User: What surface of the bacterial peptidase M15A does this nanobody cover?

Target: MNLSLNFSTDELETSQTAIRAGRPNKIPTHLLPNAKHLAQTILQPLRDYVMRPVFVTSGFRSGWLNRKVGGSPASAHVLALAADLVVTGMTPMQVCDLIDRIDLPYDQLIYEFGRWTHVSAAEPGKVPRRQKLTIGWRGNEVVTLAGFVPIIDGVIV

Starting nanobody: EVKLVESGGGLVQPGGSLRLSCAASGSIFGDHLSGWYRQTPGKQRDLVADIIGRNITYYGDSVKGRFTISRDNTKNTVYLQMNSLKPEDTAVYYCYGLDASYTRYWGQGTQVTVSS

The two are predicted to dock like this:
């Protein structure tokens, strides 16, 4: 099912973990409005602006899949409201800065480990938080900081 | 429950090649960041390469163009093809993976020695 010009349910549902487990990872019908909202208000406008591929590395996670991969029960991925992505030819920090600069209506925008951008939408009709975060290592610990902070080899500098 | 096992290390001459493998128990490599660090005695681990999904890769500057990371999700295995090896590539190579709650898992390490 197409959610927007360049994004489909298949793209958000793709998981190698689900394939290996032989179990479906399908967005349930009641969450399709969420997936459509994420794609139409954030993913598609980003794609239109950069005019290059936006790769979703992790999108929707069903409850069983989220548990299997060690995700938080509160993850926006479980609600079809979040995507982890990379953009060809841009660093993840550049992608975060761009999403913020062109004023896309993100709820959370996270620069993670120097390797990907996590973006979420608020539920349709709700006011997004526009929360900017960095997640990375400090020593042996995972830390979360406000704003976009430089990361080298996964480590916050 | 998640266990990473490296193989493929050894002694090789300068200019030679090695292929490292890292097999995982559990479901850690399919959808998340995984890769390789290396460590020489008395130093912190340095990033060699990592991969997200099938083909989104990052390389440390000192190995760019010489090393290639890849993943075979049917075998739940991450590979590091190391070409044009130099003495400064001598290190213990560690496989790592990251789950969706940011838990980092390390393998036991495999020694690579580049020496004439």
């Amino acid at each position: 099912m197409n959610l927007s010009l360049n994004f489909s349910t298949d793209e958000l549902e793709t998981s190698q973990t689900a394939i290996r487990a032989g179990r479906p990872n399908k967005i349930p019908t009641h969450l399709l409005p969420n997936a459509k909202h994420l794609a139409q208000t954030i993913l598609q406008p980003l794609r239109d602006y950069v005019m290059r591929p936006v790769f979703v590395t992790s999108g929707f996670r069903s409850g069983w899949l989220n548990r299997k991969v060690g995700g938080s029960p509160a993850s926006a991925h479980v609600l079809a409201l979040a995507a982890d992505l990379v953009v060809t030819g841009m660093t993840p920090m550049q992608v975060c800065d761009l999403i913020d600069r062109i004023d896309l209506p993100y709820d959370q925008l996270i620069y993670e480990f120097g390797r990907w951008t996590h973006v979420s939408a608020a539920e349709p009709g709700k006011v997004p938080r526009r929360q900017k975060l960095t997640i990375g290592w400090r020593g042996n610990e995972v830390v979360t900081l406000a704003g976009f902070v430089p990361i080298i080899d996964g480590v916050i500098v | 429950e998640v266990k990473l096992v490296e193989s493929g290390g050894g002694l090789v001459q300068p200019g030679g090649s090695l292929r490292l493998s890292c097999a995982a128990s559990g479901s850690i490599f399919g959808d998340h960041l995984s890769g390789w660090y290396r460590q020489t005695p008395g130093k912190q681990r340095d990033l060699v390469a990592d991969i997200i999904g099938r083909n989104i890769t990052y390389y440390g500057d000192s190995v760019k163009g010489r090393f290639t990371i890849s993943r075979d999700n049917t075998k739940n295995t991450v590979y590091l093809q190391m070409n044009s090896l130099k003495p400064e590539d001598t290190a213990v190579y560690y496989c790592y993976g990251l789950d969706a709650s940011y838990t980092r898992y390390w393998g036991q390490g495999t020694q690579v020695t580049v020496s004439s």

Model: It spans the target's helical residues Q16, T17, R20, K68 and V69, the loop at G70, and a largely strand-based surface including F55, T57, E112, F113, R115, W116 and W137. Numbering runs sequentially along each chain, rather than by an antibody scheme. Every structure and binding outcome here is a computer prediction, not a measurement. Each step makes replacements in the nanobody and is compared with the baseline, the best design so far.

User: The first step is D50Q/D99W/S101L. In CDR2, D50 forms a salt bridge with target R115. In CDR3, D99 grazes target V69 and S101 hydrogen-bonds to target G70. How would you describe the predicted impact on binding?

Model: Strongly negative, most likely. The variant has no reliable modelled pose. Losing the salt bridge could be responsible, as could the added bulk in CDR3.

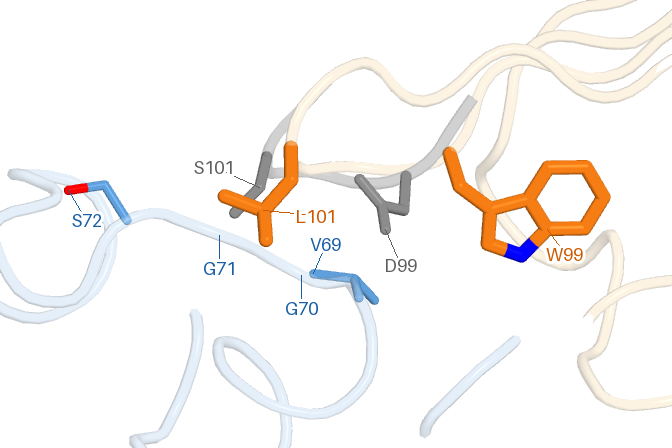
S101L and D99W near target V69, G70, G71 and S72, with old side chains gray, new ones orange and target residues blue. The close-ups each come from a single predicted structure, whose polar contacts are dashed; the text goes by what most predictions agree on, which may be fewer bonds.

User: Next is R54Y/Y102H. R54 in CDR2 has no steady partner, while Y102 in CDR3 hydrogen-bonds to target E112 and packs against it, F113, I135 and V142. Would this be a stronger or a weaker candidate?

Model: Stronger, the prediction suggests, so it becomes the baseline. Y54 touches and hydrogen-bonds to target Q16, and the smaller H102 keeps the E112 bond and the hydrophobic neighbours. Either replacement could supply the gain.

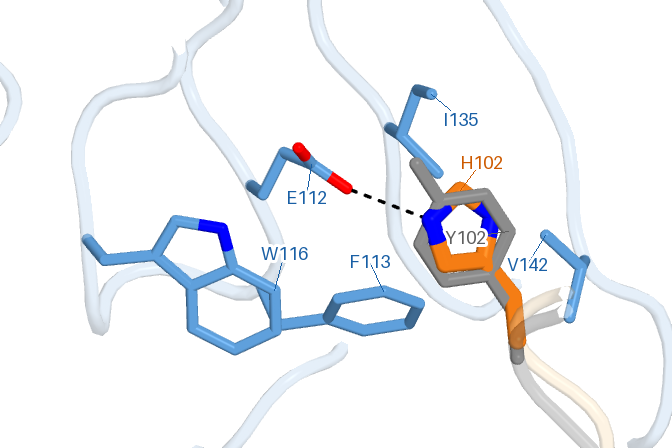
Y102H among target E112, F113, W116, I135 and V142.

User: Categorise D50Y/L98R by predicted affinity. D50 pairs with target R115, and L98 in CDR3 rests on target F113 and W116.

Model: Sharply affinity-reducing, with no dependable pose. The pair removes a salt bridge and puts a charge where leucine meets aromatic rings, both plausibly costly.

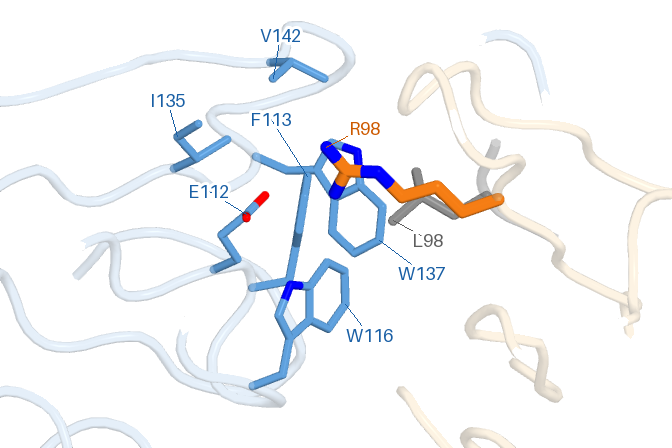
L98R laid onto the baseline's pose, near target F113, W116 and W137.

User: In CDR1, G26 just brushes target R20, and G30 brushes target Q16 and T17. What impact would G26E/G30R have?

Model: A large negative one, by prediction. E26 hardly reaches target K68, and R30 finds no steady partner. The binder's S27 trades packing on K68 for a hydrogen bond to target R20, and its H32 leaves target V69. The glycines may permit a loop shape that larger residues disturb.

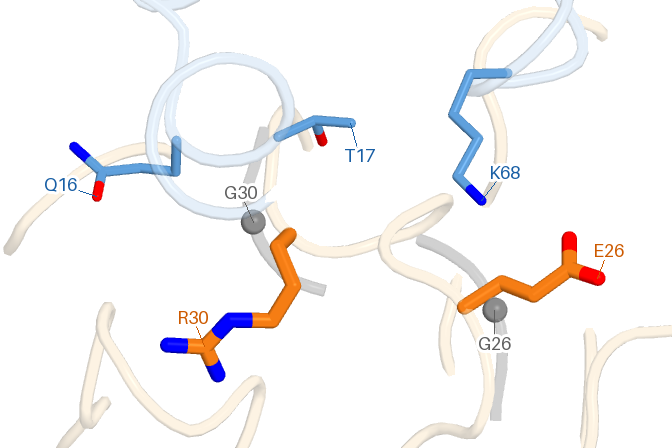
G30R and G26E with target Q16, T17 and K68.

User: Is H32N/I52L/D99N stronger or weaker? H32 lies against target V69, I52 against target T57 and W116, and D99 skims target V69 and G70.

Model: Stronger in the model, and all three replacements carry forward. N32 mostly withdraws from V69, L52 keeps the same partners, and N99 settles against G70. The binder's D31 gains packing on target T17, and its Y54 moves from target Q16 to T57. A better overall fit is plausible, but no single replacement can be credited.

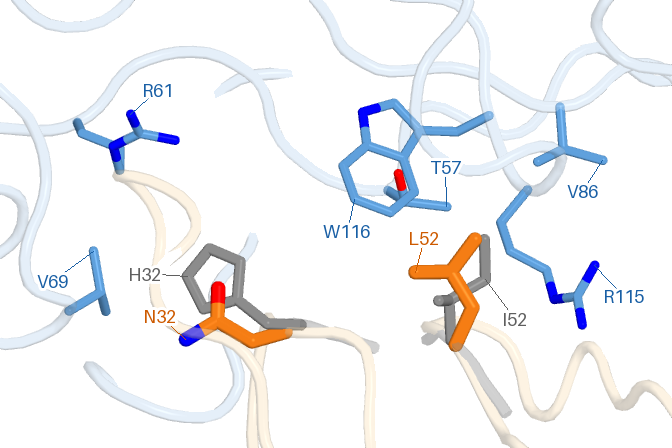
I52L and H32N with target T57, V69, R115 and W116.

User: How would you categorise D50S alone, at the salt bridge to target R115?

Model: Predicted to be strongly affinity-reducing. Serine still hydrogen-bonds to R115 but cannot balance its charge. Elsewhere, the binder's Y54 leaves target F55 and T57, and its D46 comes near the like-charged target D153. A neutral hydrogen bond appears to be a poor substitute for the ion pair.

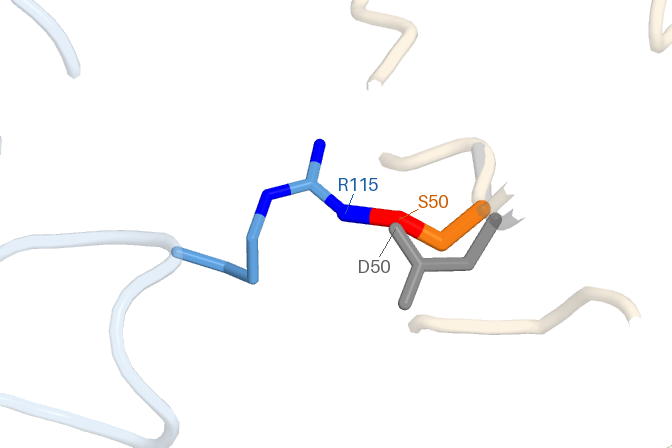
D50S beside target R115.

User: What is the impact of G26D/A100V/H102K? G26 barely meets target R20, A100 has packing and a backbone hydrogen bond with target V69, and H102 bonds to target E112 beside F113, I135 and V142.

Model: Negative, most likely. D26 and K102 form salt bridges with target K68 and E112 respectively, and V100 extends its packing to target R61, G70 and G71. The binder's S27 and N76 lose packing on target K68 and R20, but the contacts do not clearly explain the decline.

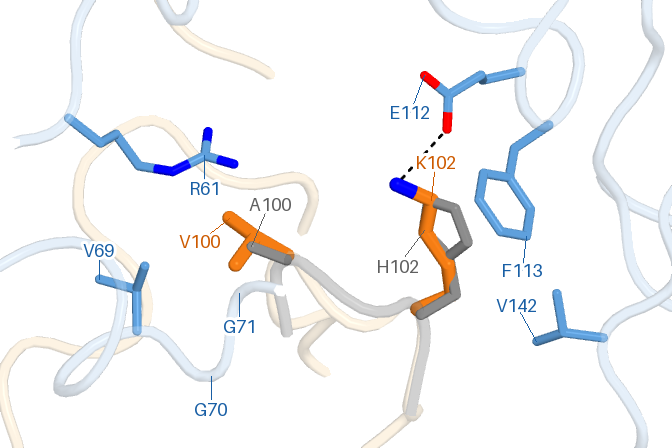
H102K and A100V with target R61, V69, G70, E112 and F113.

User: Would D50V, again opposite target R115, make a stronger or a weaker candidate?

Model: Much weaker, it seems, as no convincing pose emerges. Valine offers arginine neither charge nor a hydrogen bond. Together with D50S, this points to a need for the carboxylate.

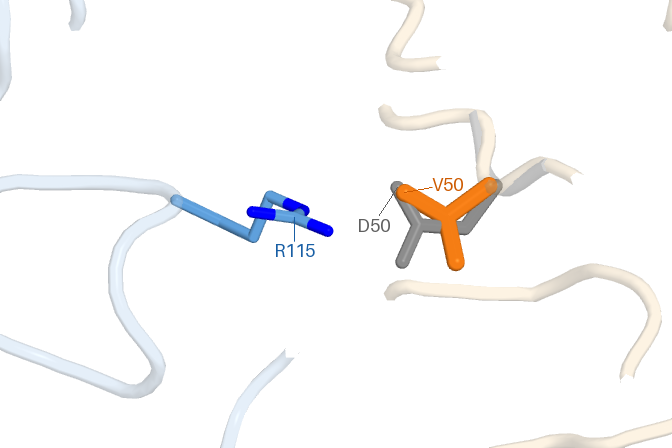
D50V laid onto the baseline's pose, beside target R115.

User: Categorise D31Q/D50W. D31 in CDR1 hydrogen-bonds to the side chains of target S15 and T17 and the backbone of Q16 and T17. D50 holds target R115.

Model: Heavily affinity-reducing in the prediction, again without a trustworthy pose. Aspartate suits the exposed backbone NH groups at a helix's start, so glutamine may fit poorly, but losing D50 could explain the result by itself.

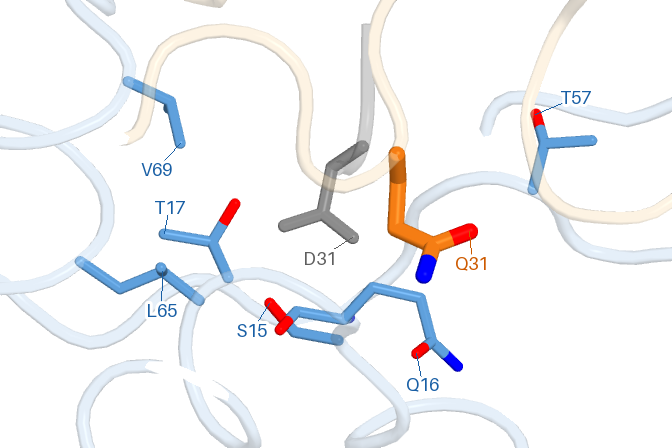
D31Q laid onto the baseline's pose, near target S15, Q16 and T17.

User: L33 packs against target R115 and W116, Y58 lies along R115 and bonds to its backbone, and S101 bonds to target G70. How does L33Y/Y58R/S101R affect binding?

Model: Very negatively, most likely. Y33 keeps its partners, and R101 bonds to the backbone of target G70 and G71. R58 loses the backbone bond and puts positive charge beside R115. Repulsion is a reasonable suspect, though this step does not isolate it.

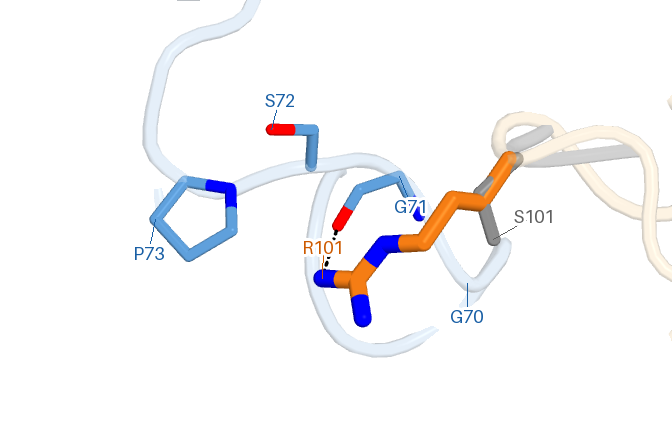
S101R with target G70, G71, S72 and P73.

User: G53 in CDR2 only grazes target T57. Is G53P stronger or weaker?

Model: Stronger, by prediction, and it joins the baseline. Proline packs against T57, while the binder's S27 gains a hydrogen bond to target K68 and its L98 gains packing on target W116. The ring probably fills a small gap and may steady the loop.

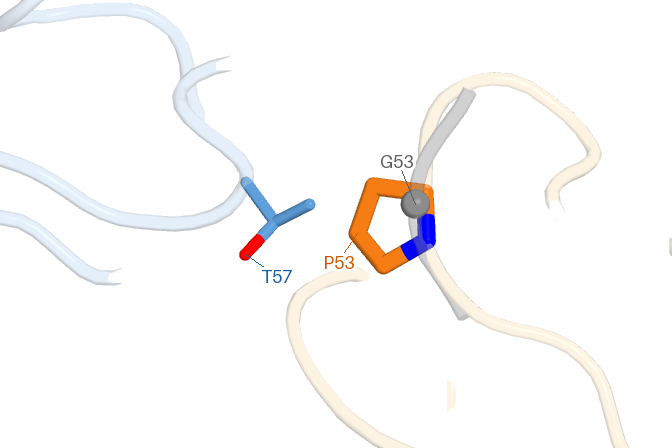
G53P beside target T57.

User: Categorise S101N/R104F. S101 bonds to the backbone of target G70 and S72, and R104 in CDR3 leans on target W137.

Model: Affinity-neutral in the model, so the baseline stays. F104 packs against target F113, W137 and V142, but N101 gives up the hydrogen bonds and the binder's H102 loses V142. Gains and losses may cancel.

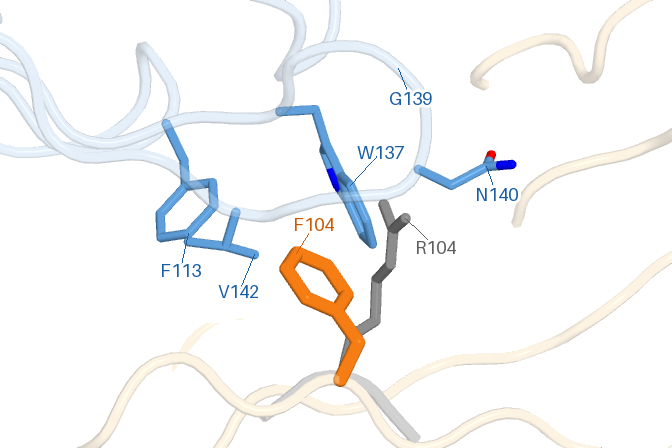
R104F with target F113, W137, G139, N140 and V142.

User: What about the impact of P53V/I56P/N99P? P53 sits on target T57, I56 on target F55 and V86, and N99 lightly touches target V69 and G70.

Model: A large drop in predicted binding. V53 scarcely reaches T57, P56 keeps only V86, and P99 just grazes V69. The binder's L52 and Y54 also lose packing, on target R115 and T57. Removing one proline and adding two may reshape both loops.

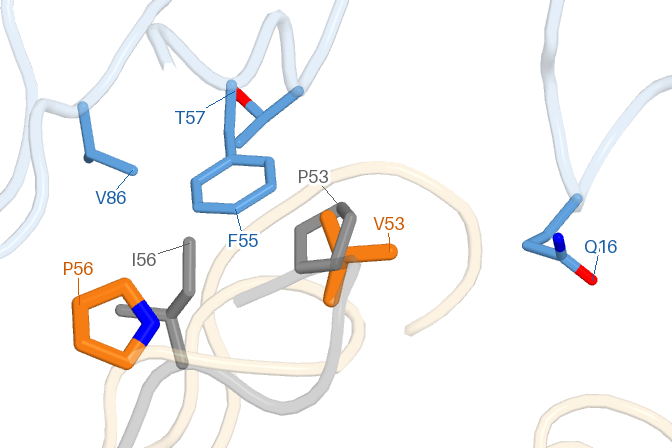
I56P and P53V with target Q16, F55, T57 and V86.

User: With P53 on target T57 and S101 bonded to target G70 and S72, would P53F/S101A be stronger or weaker?

Model: Weaker, it seems. F53 touches target T14, Q16 and T57, while A101 keeps only the backbone-to-backbone bond with G70. The S27 bond and L98 packing that arrived with proline disappear. Losing either proline's rigidity or serine's hydroxyl could be responsible.

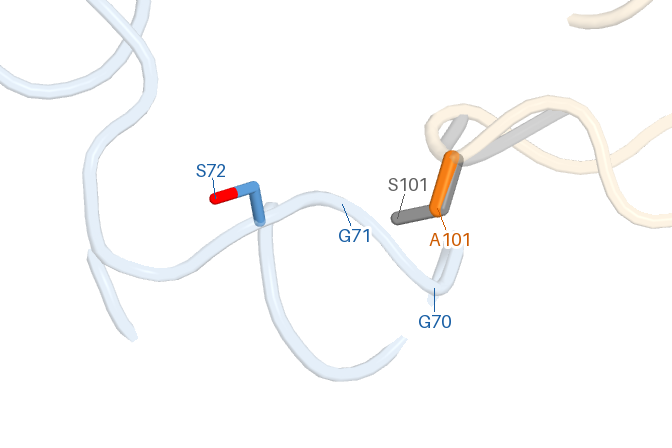
S101A with target G70, G71 and S72.

User: Categorise Y54R/Y58F. Y54 covers target F55 and T57, and Y58 packs on target R115 and bonds to its backbone.

Model: Predicted to be affinity-neutral, leaving the baseline unchanged. R54 still lies against F55, and F58 against R115. Unless the effects offset each other, packing at 58 seems to matter more than the hydroxyl.

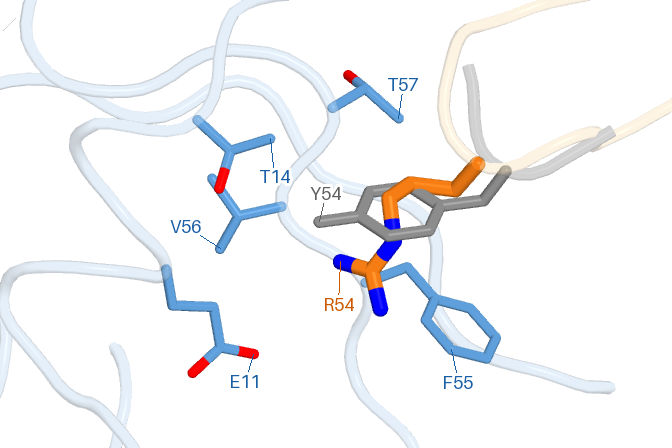
Y54R with target E11, T14, F55, V56 and T57.

User: How would you describe the impact of L98T/S101F? L98 contacts target F113 and W116, and S101 the backbone of target G70 and S72.

Model: Strongly negative, most likely. T98 leaves both rings for target W137, and the binder's H102 loses target I135 and V142. F101 keeps the backbone bond to G70 and packs along that loop. CDR3 seems to shift, perhaps through the smaller, polar residue at 98, the bulk at 101, or both.

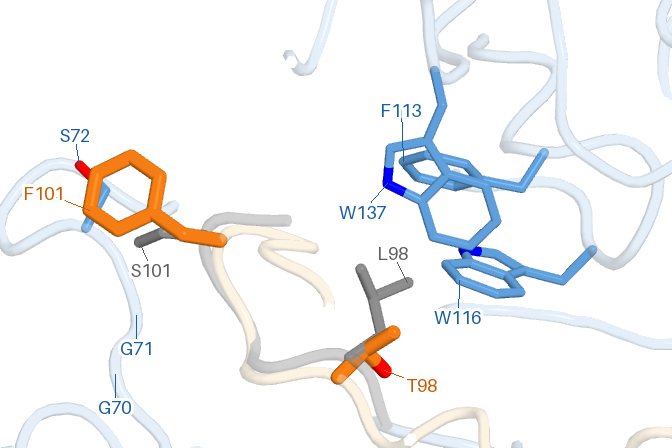
S101F and L98T with target G70, S72, F113, W116 and W137.

User: Is Y54T, replacing the ring against target F55 and T57, stronger or weaker?

Model: Weaker, according to the prediction. Threonine keeps T57 but misses F55, which the binder's I56 also loses. Tyrosine and arginine can both reach F55 in this background, so side-chain length may be what counts.

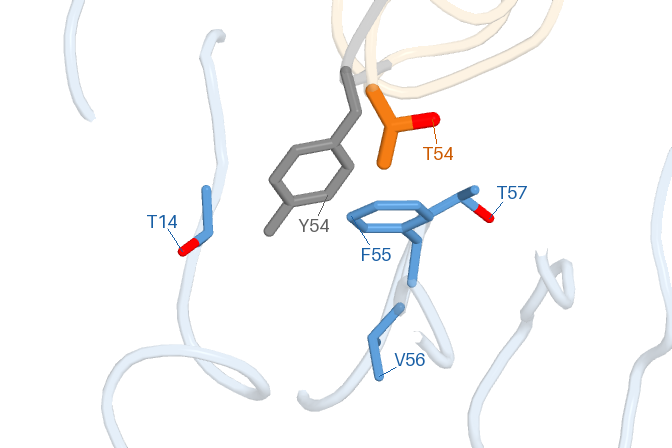
Y54T with target T14, F55, V56 and T57.

User: Categorise S27D/N32F. S27 touches and hydrogen-bonds to target K68, and N32 barely reaches target W116.

Model: Affinity-neutral, as modelled, and not carried forward. D27 forms a salt bridge with K68 and F32 packs on target V69, but the binder's S101 loses hydrogen bonds to target G70 and S72, possibly cancelling the benefit.

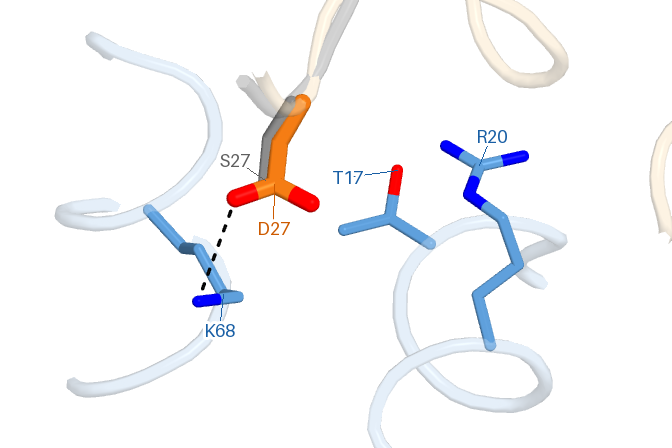
S27D with target T17, R20 and K68.

User: Which design comes out best, and what does this target want from a binder?

Model: The best carries H32N/I52L/G53P/R54Y/D99N/Y102H. It is predicted to bind far better than the start, with a confidently modelled interface.

Its sequence is: EVKLVESGGGLVQPGGSLRLSCAASGSIFGDNLSGWYRQTPGKQRDLVADILPYNITYYGDSVKGRFTISRDNTKNTVYLQMNSLKPEDTAVYYCYGLNASHTRYWGQGTQVTVSS

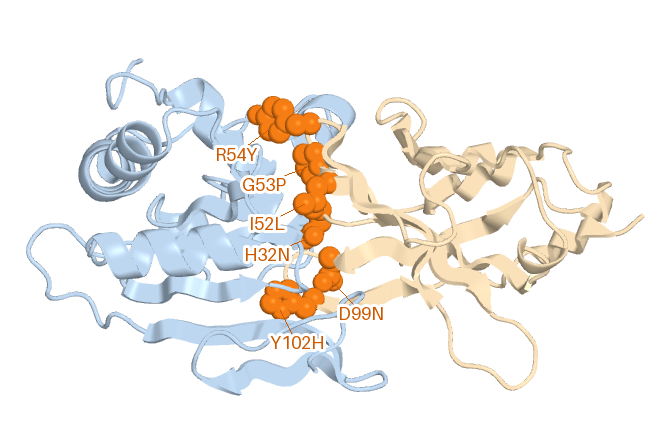
The final complex, with the target pale blue, the binder pale orange and side chains that differ from the start as orange spheres.

Most clearly, the predictions favor aspartate at binder position 50, facing target R115, since every variant lacking it fares far worse. Around it, they favor leucines at 33 and 52 against target R115 and W116, and an uncharged aromatic at 58. Proline at 53 suits target T57, while a long side chain at 54 and isoleucine at 56 cover target F55.

In CDR3, the favored design places L98 on target F113 and W116, H102 between target E112 and its hydrophobic neighbours, and the small A100 and S101 along the target backbone at V69 and G70. In CDR1, D31 anchors target S15 to T17. Evidence for these residues comes from contacts and combined replacements, so it is less direct.

The predictions argue against neutralising position 50 or shortening 54 to threonine and, more tentatively, against positive charge at 58, polar residues at 98, bulk at 101, or replacing the glycines at 26 and 30. Extra salt bridges or packing do not by themselves ensure better predicted binding.